Reading a nanobody interface on a Sporocytophaga DUF4286 protein

The surface this nanobody covers pairs a helical stretch, bearing acidic, aromatic and aliphatic side chains, with a neighbouring strand. It belongs to a DUF4286 domain-containing protein from Sporocytophaga, possibly one domain of the full chain. All structures and binding effects here come from computation, not experiment.

Target sequence: MIIYNLTLVSLPEIQTKVLSEIKSNYIPALQKNKHGLNHKVMKVLSGEGNESTFALQVSFESQDNYISFIDTYEYILIEEIQKKFPNQVMPFATLLEEL

Starting nanobody: QVQLVESGGGLVQPGGSLRLSCAASGFILRRYDMGWFRQDPGKEREFVAALQKYTDISAYADSVKGRFTISRDNAKNTLYLQMNNPKPEDTAVYYCARYLDYHGAEDPKYVTYWGQGTQVTVSS

This is the structural model for those sequences.
């Protein structure tokens, strides 16, 4: 299982808005456009400002499916986040493999 | 089809400057993590610099930090490496790279596409 892990670091004062957008817009749009098998959002509990940090995880059956997502949709997701939260959310993407 | 074409290599004197370019085609450069590697004959490719997609957060090998600058021009779909104050040990073939995973930025195995390379020679 290949996992696209998108870490979203934001200012504490907007964290409720960020979580709302993940649950109400980003995950439903991923599901509607059939990107990924599973979609999870998690709160990062450790480190400085962890209440302001979320991880959005999208699972894929294969690296090819992940590459297709990157080529066709990931930039739309990132642009939508940056448009909604200009200079307020810092995205970091990491590729993981479930062992 | 994805292509990366490096240019701007050549002979430079120590303390001078040189700017390498990497023209990307077949994809939009800012949508991908990008980097520069270099290689001496008979050795593995060595990480030089990387530029994270969308945020422009950069990383550098310790040996070039403060002297080299990675950047991009989105309008020209081109990645740059500005090489200031080059040293003889910077002599190598320089390769433009498109990553699979930025968090493996220093490891060439996480590169999915390479350019052809451009020679940089730093001489007295």
């Amino acid at each position: 299982m290949i996992i696209y892990n998108l870490t979203l670091v934001s200012l504490p004062e907007i964290q409720t808005k960020v979580l709302s957008e993940i649950k109400s817009n980003y995950i439903p749009a991923l599901q509607k456009n059939k990107h990924g098998l599973n979609h999870k959002v998690m709160k990062v509990l450790s480190g400085e400002g962890n209440e302001s940090t979320f991880a959005l995880q999208v699972s894929f059956e294969s690296q090819d499916n992940y590459i297709s997502f990157i080529d066709t949709y990931e930039y739309i997701l990132i642009e939508e986040i940056q448009k909604k939260f200009p200079n307020q959310v810092m995205p970091f993407a990491t590729l993981l493999e479930e062992l | 089809q994805v292509q990366l074409v490096e240019s701007g290599g050549g002979l430079v004197q120590p303390g001078g400057s040189l700017r390498l370019s990497c023209a990307a085609s077949g994809f939009i450069l800012r949508r991908y993590d990008m980097g520069w590697f270099r290689q001496d004959p008979g050795k593995e490719r060595e990480f030089v610099a990387a530029l994270q997609k969308y945020t422009d957060i950069s990383a550098y090998a310790d040996s070039v930090k403060g002297r080299f600058t990675i950047s991009r021009d989105n309008a020209k779909n081109t990645l740059y490496l500005q090489m200031n104050n080059p040293k003889p040990e910077d002599t190598a073939v320089y390769y433009c790279a498109r990553y699979l995973d930025y968090h493996g930025a220093e490891d060439p195995k996480y590169v999915t596409y390479w350019g052809q390379g451009t020679q940089v020679t730093v001489s007295s």

Numbering runs sequentially along each chain, not by an antibody scheme. Initially, the binder's CDR1 loop faces target Ile70, Asp71, Tyr75 and Glu79. CDR2 reaches target Glu74, Tyr75, Ile78 and Met90 to Phe92, while CDR3 covers target Gln63, Tyr66, Thr94 and Leu95. Edited residues always belong to the binder. Each variant is built on and compared with the incumbent, the best design so far.

1. Problem: Valine goes in place of Arg31, which lies against target Tyr75, and alanine in place of Tyr54, which covers target Tyr75 and Ile78. What happens? Solution: Predicted binding is much weaker, and the starting design stays. No reliable pose emerges. Both replacements are short, so the helix probably loses much of its cover.

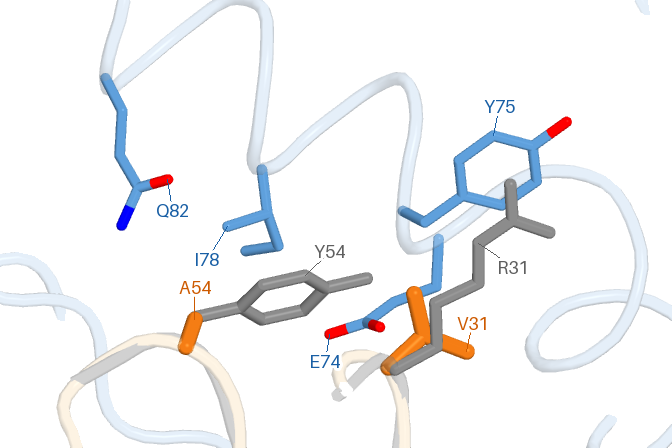
Alanine in place of Tyr54 and valine in place of Arg31, overlaid on the earlier pose near target Tyr75 and Ile78, with old side chains gray, new ones orange and target residues blue. Only one of the repeated predictions is pictured each time, with dashes for its possible hydrogen bonds; a bond that most other predictions lack is treated as absent in the text.

2. Problem: Consider glutamate in place of Gln52, phenylalanine in place of Leu100 and tyrosine in place of His103. Gln52 grazes target Phe92, Leu100 nestles among target Gln63, Tyr66 and Leu95, and His103 meets target Thr94. How does the variant fare? Solution: Computed binding drops sharply, leaving the incumbent standing. The pose is uncertain; larger rings may crowd the site, but the new charge could also matter.

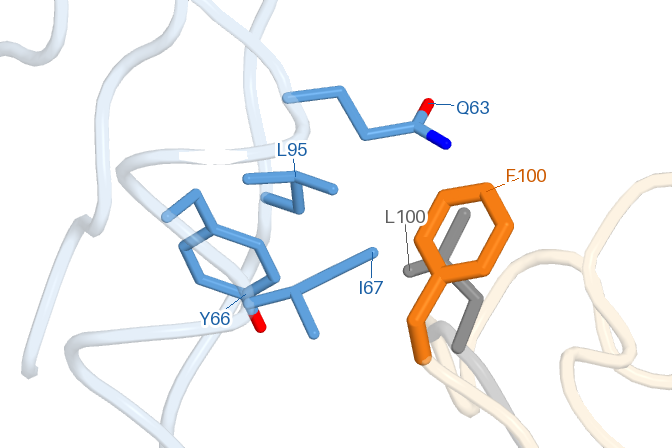
Phenylalanine in place of Leu100, with target Gln63, Tyr66, Ile67 and Leu95.

3. Problem: What follows from arginine in place of Tyr54, beside target Tyr75 and Ile78, with phenylalanine in place of Leu100, beside target Gln63, Tyr66 and Leu95? Solution: The pair is predicted to be strongly deleterious and is dropped. No dependable placement is found. Charge may suit the hydrophobic helix patch poorly, and phenylalanine may be too rigid for leucine's niche.

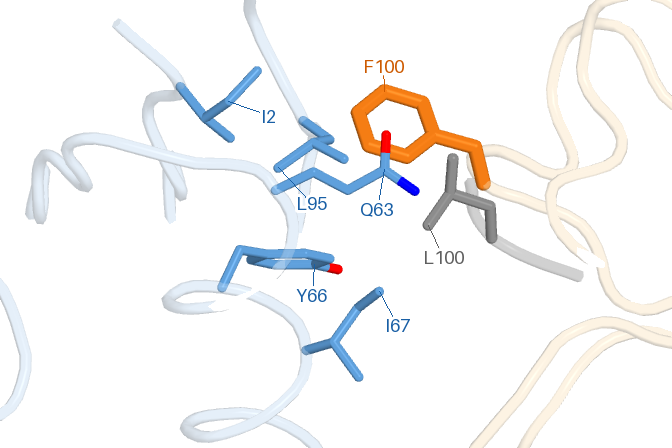
Phenylalanine in place of Leu100, among target Ile2, Gln63, Tyr66, Ile67 and Leu95.

4. Problem: The same positions, on target Tyr75 and Ile78 and around target Leu95, receive serine in place of Tyr54 and asparagine in place of Leu100. What is expected? Solution: This is expected to be a far weaker binder, so neither edit stays. Its pose is unresolved. Small polar groups presumably cannot replace the hydrophobic surface removed.

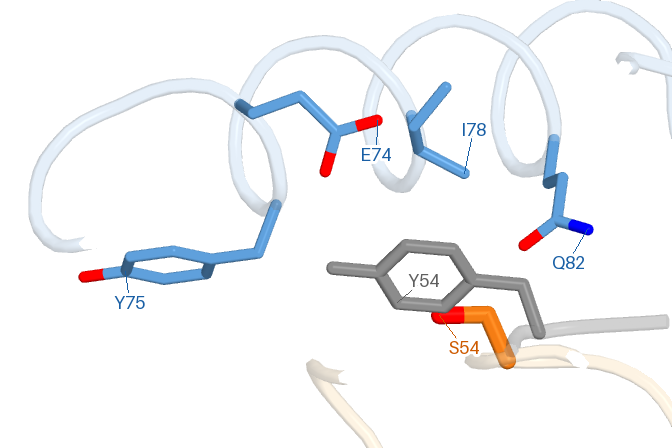
Serine in place of Tyr54, facing target Glu74, Tyr75, Ile78 and Gln82.

5. Problem: Take leucine in place of Arg31, which contacts target Tyr75, and glutamine in place of Asp101, which contacts target Leu95. Which way does binding move? Solution: Computed binding goes down steeply, and the incumbent holds. Without a trustworthy pose, the cause is open: leucine lacks arginine's reach and charge, while glutamine extends a polar group farther than aspartate does.

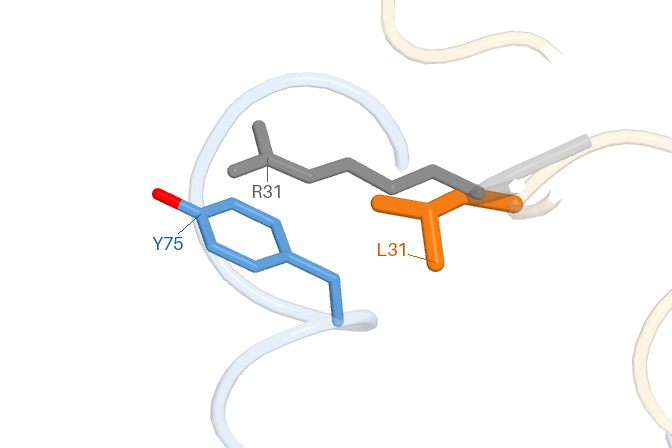
Leucine in place of Arg31, beside target Tyr75.

6. Problem: Phenylalanine goes in place of Tyr54, over target Tyr75 and Ile78, and leucine in place of Gly104, which has no lasting target contact. What results? Solution: The variant is predicted to bind more tightly and becomes the incumbent. Phe54 keeps both partners and adds target Glu74, against which binder Lys53 now also rests. Leu104 makes no consistent contact. The ring may sit better without its hydroxyl, though an effect of Leu104 on the loop cannot be excluded.

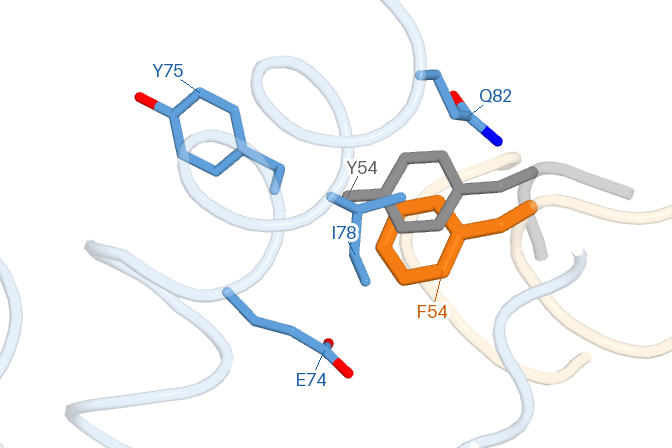
Phenylalanine in place of Tyr54, with target Glu74, Tyr75, Ile78 and Gln82.

7. Problem: In the incumbent, Leu100 touches target Gln63, Ile67 and Leu95, and Asp101 lies against Leu95 and hydrogen-bonds to its backbone. What about proline in place of Leu100 and glycine in place of Asp101? Solution: Predicted binding is far weaker, and both are discarded. Pro100 makes a backbone hydrogen bond to target Tyr66, but leucine's packing disappears and Gly101 holds nothing. That bond apparently cannot offset the losses.

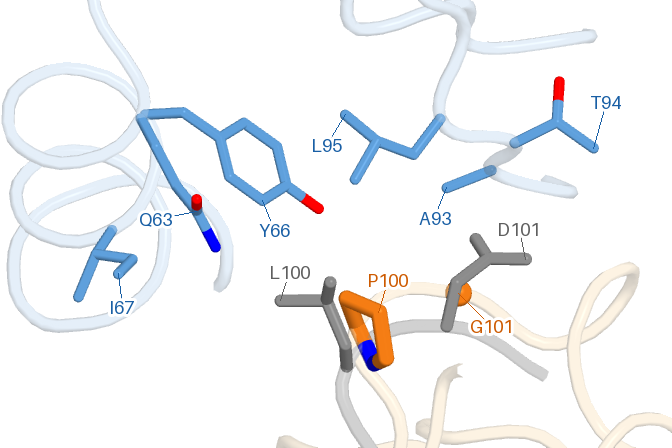
Proline in place of Leu100 and glycine in place of Asp101, near target Tyr66, Ile67 and Leu95.

8. Problem: Proline goes in place of Tyr99, which has no persistent partner, and asparagine in place of Asp101, bonded to target Leu95's backbone. What is the effect? Solution: These edits are predicted to be beneficial and are carried forward. Asn101 hydrogen-bonds to the backbone of target Ala93 and rests on Thr94 and Leu95, while binder Leu100 gains a backbone hydrogen bond to target Tyr66. An amide, able to donate as well as accept, may suit the strand; Pro99, still without a partner, may stiffen the loop.

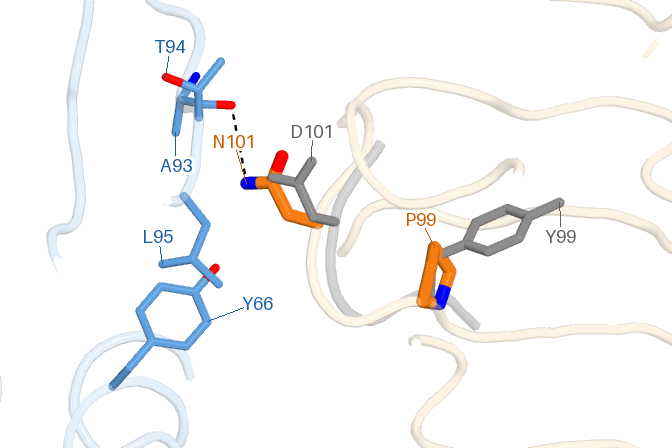
Asparagine in place of Asp101 and proline in place of Tyr99, near target Tyr66, Ala93, Thr94 and Leu95.

9. Problem: Try histidine in place of Asn101, which meets target Ala93 to Leu95, and glycine in place of His103, which leans on target Thr94. How do they compare? Solution: Computed binding falls a long way, so the incumbent remains. His101 reproduces asparagine's contacts, whereas Gly103 loses Thr94. That points to the missing His103 side chain, or to a looser loop, without isolating either.

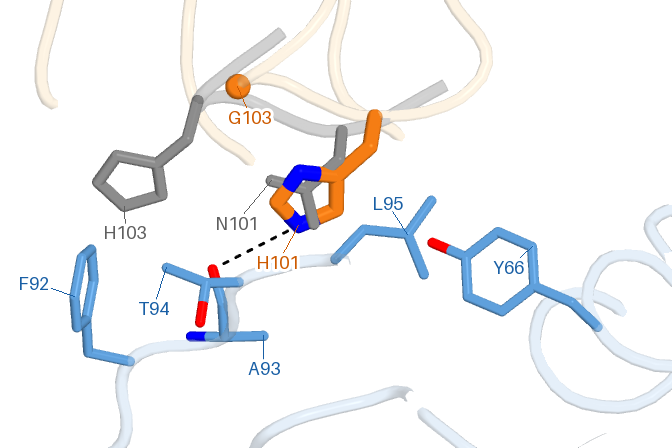
Histidine in place of Asn101 and glycine in place of His103, along target Phe92 to Leu95.

10. Problem: Valine goes in place of Tyr32, which touches target Ile70 and hydrogen-bonds to Asp71. With it come glycine in place of Asp56 and asparagine in place of Lys109, neither a regular contact. What happens? Solution: Predicted binding is stronger, making this the incumbent. Val32 only brushes Ile70 and Asp71, and the other new residues stay unengaged. However, binder Arg98 forms a salt bridge with target Asp71, and binder Arg31 hydrogen-bonds to target Tyr75 and the Asp71 backbone. Removing the ring plausibly makes room for these arginines, though the other edits may contribute.

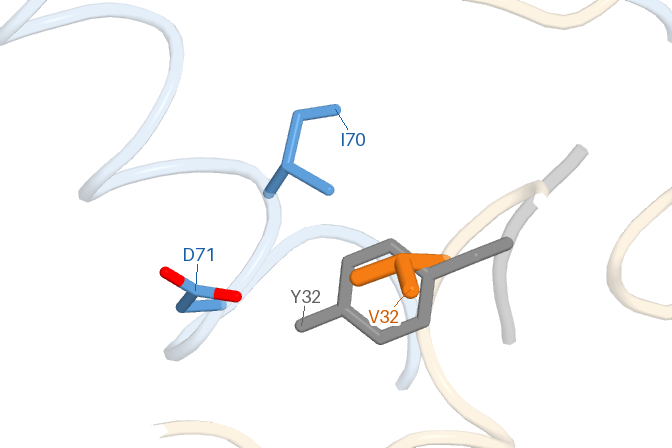
Valine in place of Tyr32, beside target Ile70 and Asp71.

11. Problem: What comes of proline in place of Arg31, bonded to target Asp71 and Tyr75, and isoleucine in place of Phe54, covering target Glu74, Tyr75 and Ile78? Solution: The variant is predicted to bind much more weakly and is set aside. Its placement is unreliable. Proline cannot supply arginine's hydrogen bonds, and branched isoleucine may imitate a flat ring poorly.

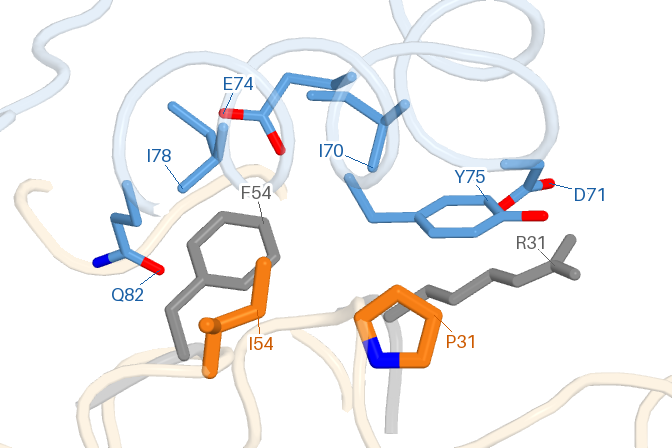
Proline in place of Arg31 and isoleucine in place of Phe54, near target Asp71, Glu74, Tyr75 and Ile78.

12. Problem: This variant has tyrosine in place of Arg31, serine in place of Arg98 and proline in place of Asn101. Both arginines engage target Asp71, and Asn101 bonds to target Ala93. What is the outcome? Solution: The set is predicted to be severely deleterious; the incumbent stays. No clear pose appears, perhaps because polar anchors on helix and strand go together.

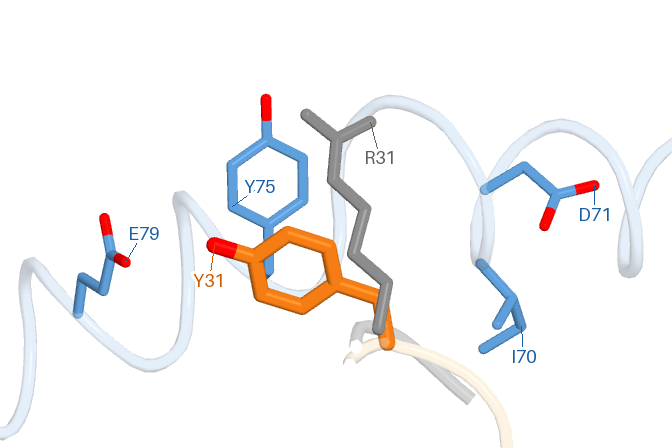
Tyrosine in place of Arg31, overlaid on the earlier pose near target Asp71, Tyr75 and Glu79.

13. Problem: Consider arginine in place of Phe27, serine in place of Arg98 and glycine in place of Leu100. Phe27 skims target Asp71, Arg98 pairs with it, and Leu100 sits among target Gln63, Tyr66, Ile67 and Leu95. What follows? Solution: A much weaker binder is expected, and nothing is kept. The pose is indeterminate. The new arginine seemingly cannot compensate for removing a salt bridge and a hydrophobic anchor.

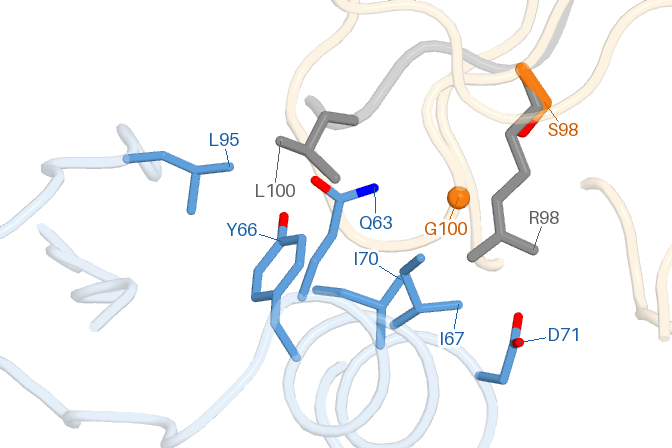
Glycine in place of Leu100 and serine in place of Arg98, overlaid on the earlier pose near target Tyr66, Ile67, Asp71 and Leu95.

14. Problem: Serine goes in place of Arg31, partner of target Asp71 and Tyr75, and arginine in place of Tyr113, which lightly meets target Ile67. How does binding respond? Solution: Computed binding goes down greatly, with no change of incumbent. The complex cannot be placed with confidence. Serine is probably too short for arginine's bonds, and charge near Ile67 may add a cost.

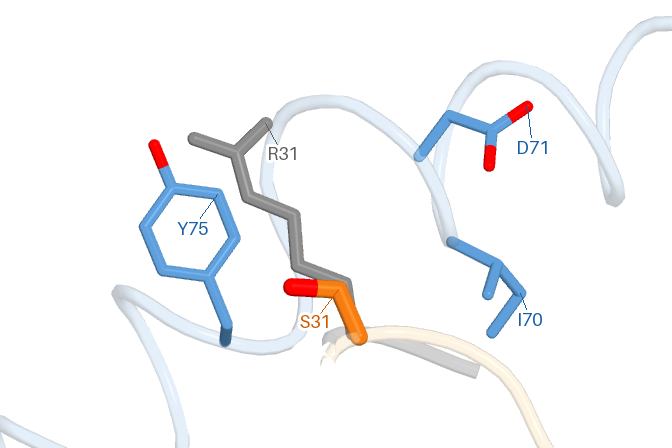
Serine in place of Arg31, overlaid on the earlier pose near target Ile70, Asp71 and Tyr75.

15. Problem: Take lysine in place of Arg31, alanine in place of Lys53 and alanine in place of Phe54. Arg31 bonds to target Asp71 and Tyr75, Lys53 salt-bridges target Glu74, and Phe54 covers Glu74, Tyr75 and Ile78. What results? Solution: Predicted binding weakens drastically, and the variant is dropped. No convincing pose forms. The alanines likely strip CDR2's grip on the helix, so this says little about lysine itself.

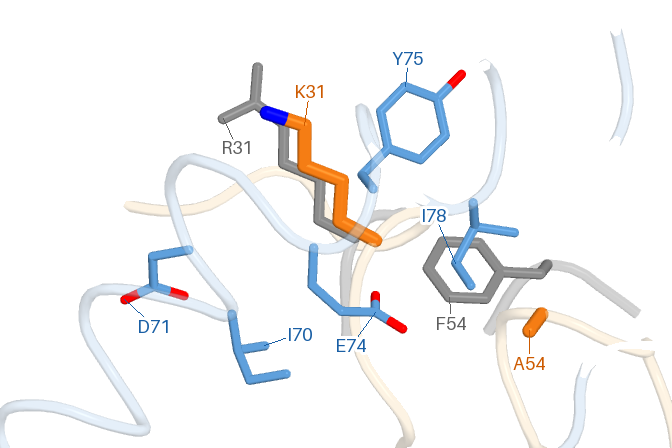
Lysine in place of Arg31 and alanine in place of Phe54, near target Asp71, Glu74, Tyr75 and Ile78.

16. Problem: What about tyrosine in place of Phe27, just reaching target Asp71, and glutamine in place of Val32, just reaching target Ile70 and Asp71? Solution: The variant is predicted to bind more weakly, so the incumbent stands. Tyr27 still grazes Asp71, and Gln32 hydrogen-bonds to target Ile70's backbone. Binder Tyr113 gains a hydrogen bond to Asp71 and Lys53 leans on target Glu74, but Arg31 loses its hydrogen bonds. A longer residue at 32 may obstruct Arg31, as tyrosine seemingly did.

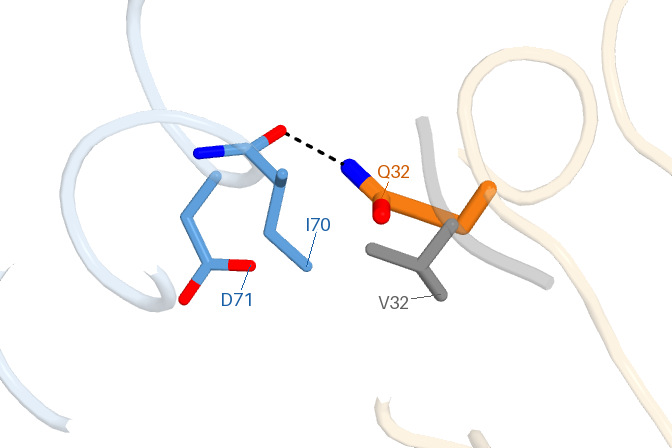
Glutamine in place of Val32, beside target Ile70 and Asp71.

17. Problem: Arginine goes in place of Lys53, serine in place of Arg98 and leucine in place of Asn101. The old residues bond to target Glu74, Asp71 and Ala93, respectively. What happens? Solution: Computed binding is far lower, and none is retained. The binder shifts. Arg53 preserves the Glu74 salt bridge, but Ser98 disengages and binder Arg31 loses the Asp71 backbone. Leu101 lies along target Ala93 to Leu95 without a hydrogen bond. Packing apparently cannot replace the lost polar links.

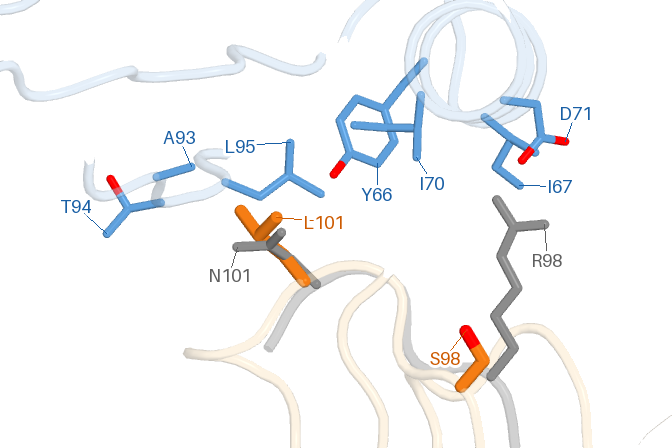
Leucine in place of Asn101 and serine in place of Arg98, near target Asp71, Ala93, Thr94 and Leu95.

18. Problem: Try arginine in place of Lys53, leucine in place of Arg98 and tyrosine in place of Leu104. Lys53 pairs with target Glu74 and Arg98 with Asp71, while Leu104 now brushes target Leu95. What is expected? Solution: The combination is predicted to be highly deleterious and is discarded. Its pose is in doubt. Since Arg53 can maintain its salt bridge, uncharged Leu98 is the likelier liability, though Tyr104 is untested alone.

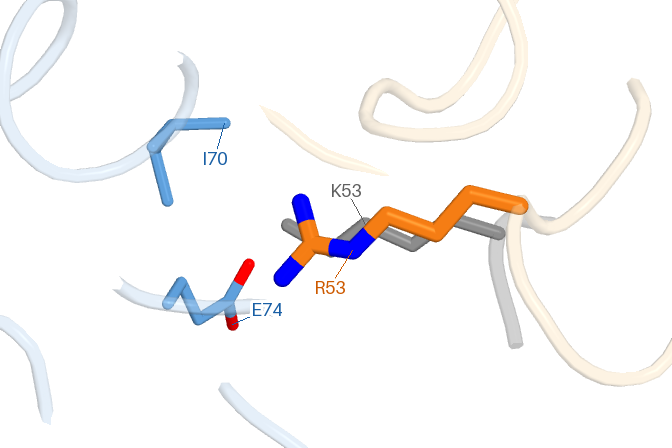
Arginine in place of Lys53, overlaid on the earlier pose near target Ile70 and Glu74.

19. Problem: Threonine goes in place of Ile28 and in place of Ser58, neither a stable contact, with glutamate in place of Asn101, which meets target Ala93 and Leu95. How does this fare? Solution: Predicted binding is much weaker, and the incumbent stays. The threonines remain unengaged. Glu101 leaves the strand for target Tyr66 and Ile70, and binder Tyr102 picks up target Tyr4, Ile70 and Glu74. Meanwhile binder His103 loses target Thr94, and the Arg31–Asp71 and Leu100–Tyr66 hydrogen bonds break. CDR3 seems to rearrange into a poorer fit despite its new contacts.

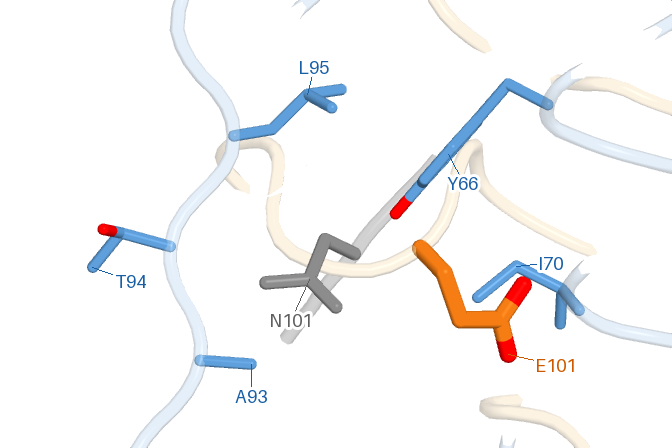
Glutamate in place of Asn101, with target Tyr66, Ile70, Ala93, Thr94 and Leu95.

The best design overall is variant 10, carrying Val32, Phe54, Gly56, Pro99, Asn101, Leu104 and Asn109. It is predicted to bind far more tightly than the starting nanobody, with a confidently modelled interface.

Final nanobody: QVQLVESGGGLVQPGGSLRLSCAASGFILRRVDMGWFRQDPGKEREFVAALQKFTGISAYADSVKGRFTISRDNAKNTLYLQMNNPKPEDTAVYYCARPLNYHLAEDPNYVTYWGQGTQVTVSS

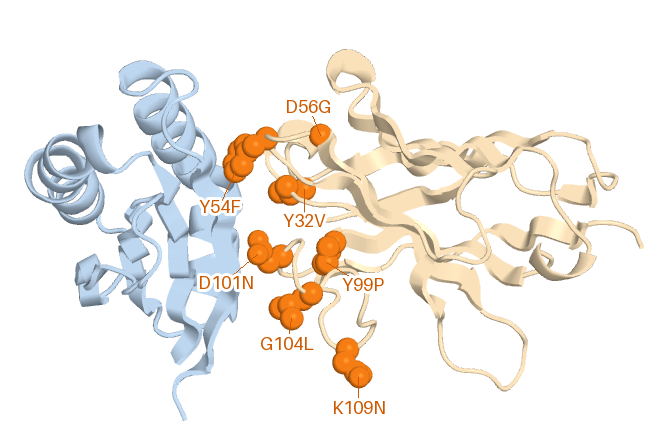
The whole final complex, with the target pale blue, the binder pale orange and side chains differing from the start as orange spheres.

On the target's helical face, the predictions favor positive and hydrogen-bonding groups beside hydrophobic cover: binder Arg98 for target Asp71, Lys53 for Glu74, and Arg31 for Tyr75 and the Asp71 backbone. They favor a plain aromatic ring at binder 54, over target Tyr75 and Ile78, and a compact residue at 32 that appears to leave the arginines room.

Toward the strand, they favor binder Leu100 among target Gln63, Tyr66, Ile67 and Leu95, with a short neutral amide at 101 bonding to target Ala93's backbone. Binder His103 covers target Thr94, and Thr112 rests on target Ile67.

The predictions disfavor replacing Arg31, Arg98, Leu100 or His103, removing the ring at 54, and putting glutamate, leucine or glycine at 101. Because edits always came in groups, these preferences are inferred from combinations, and none is established for a residue alone.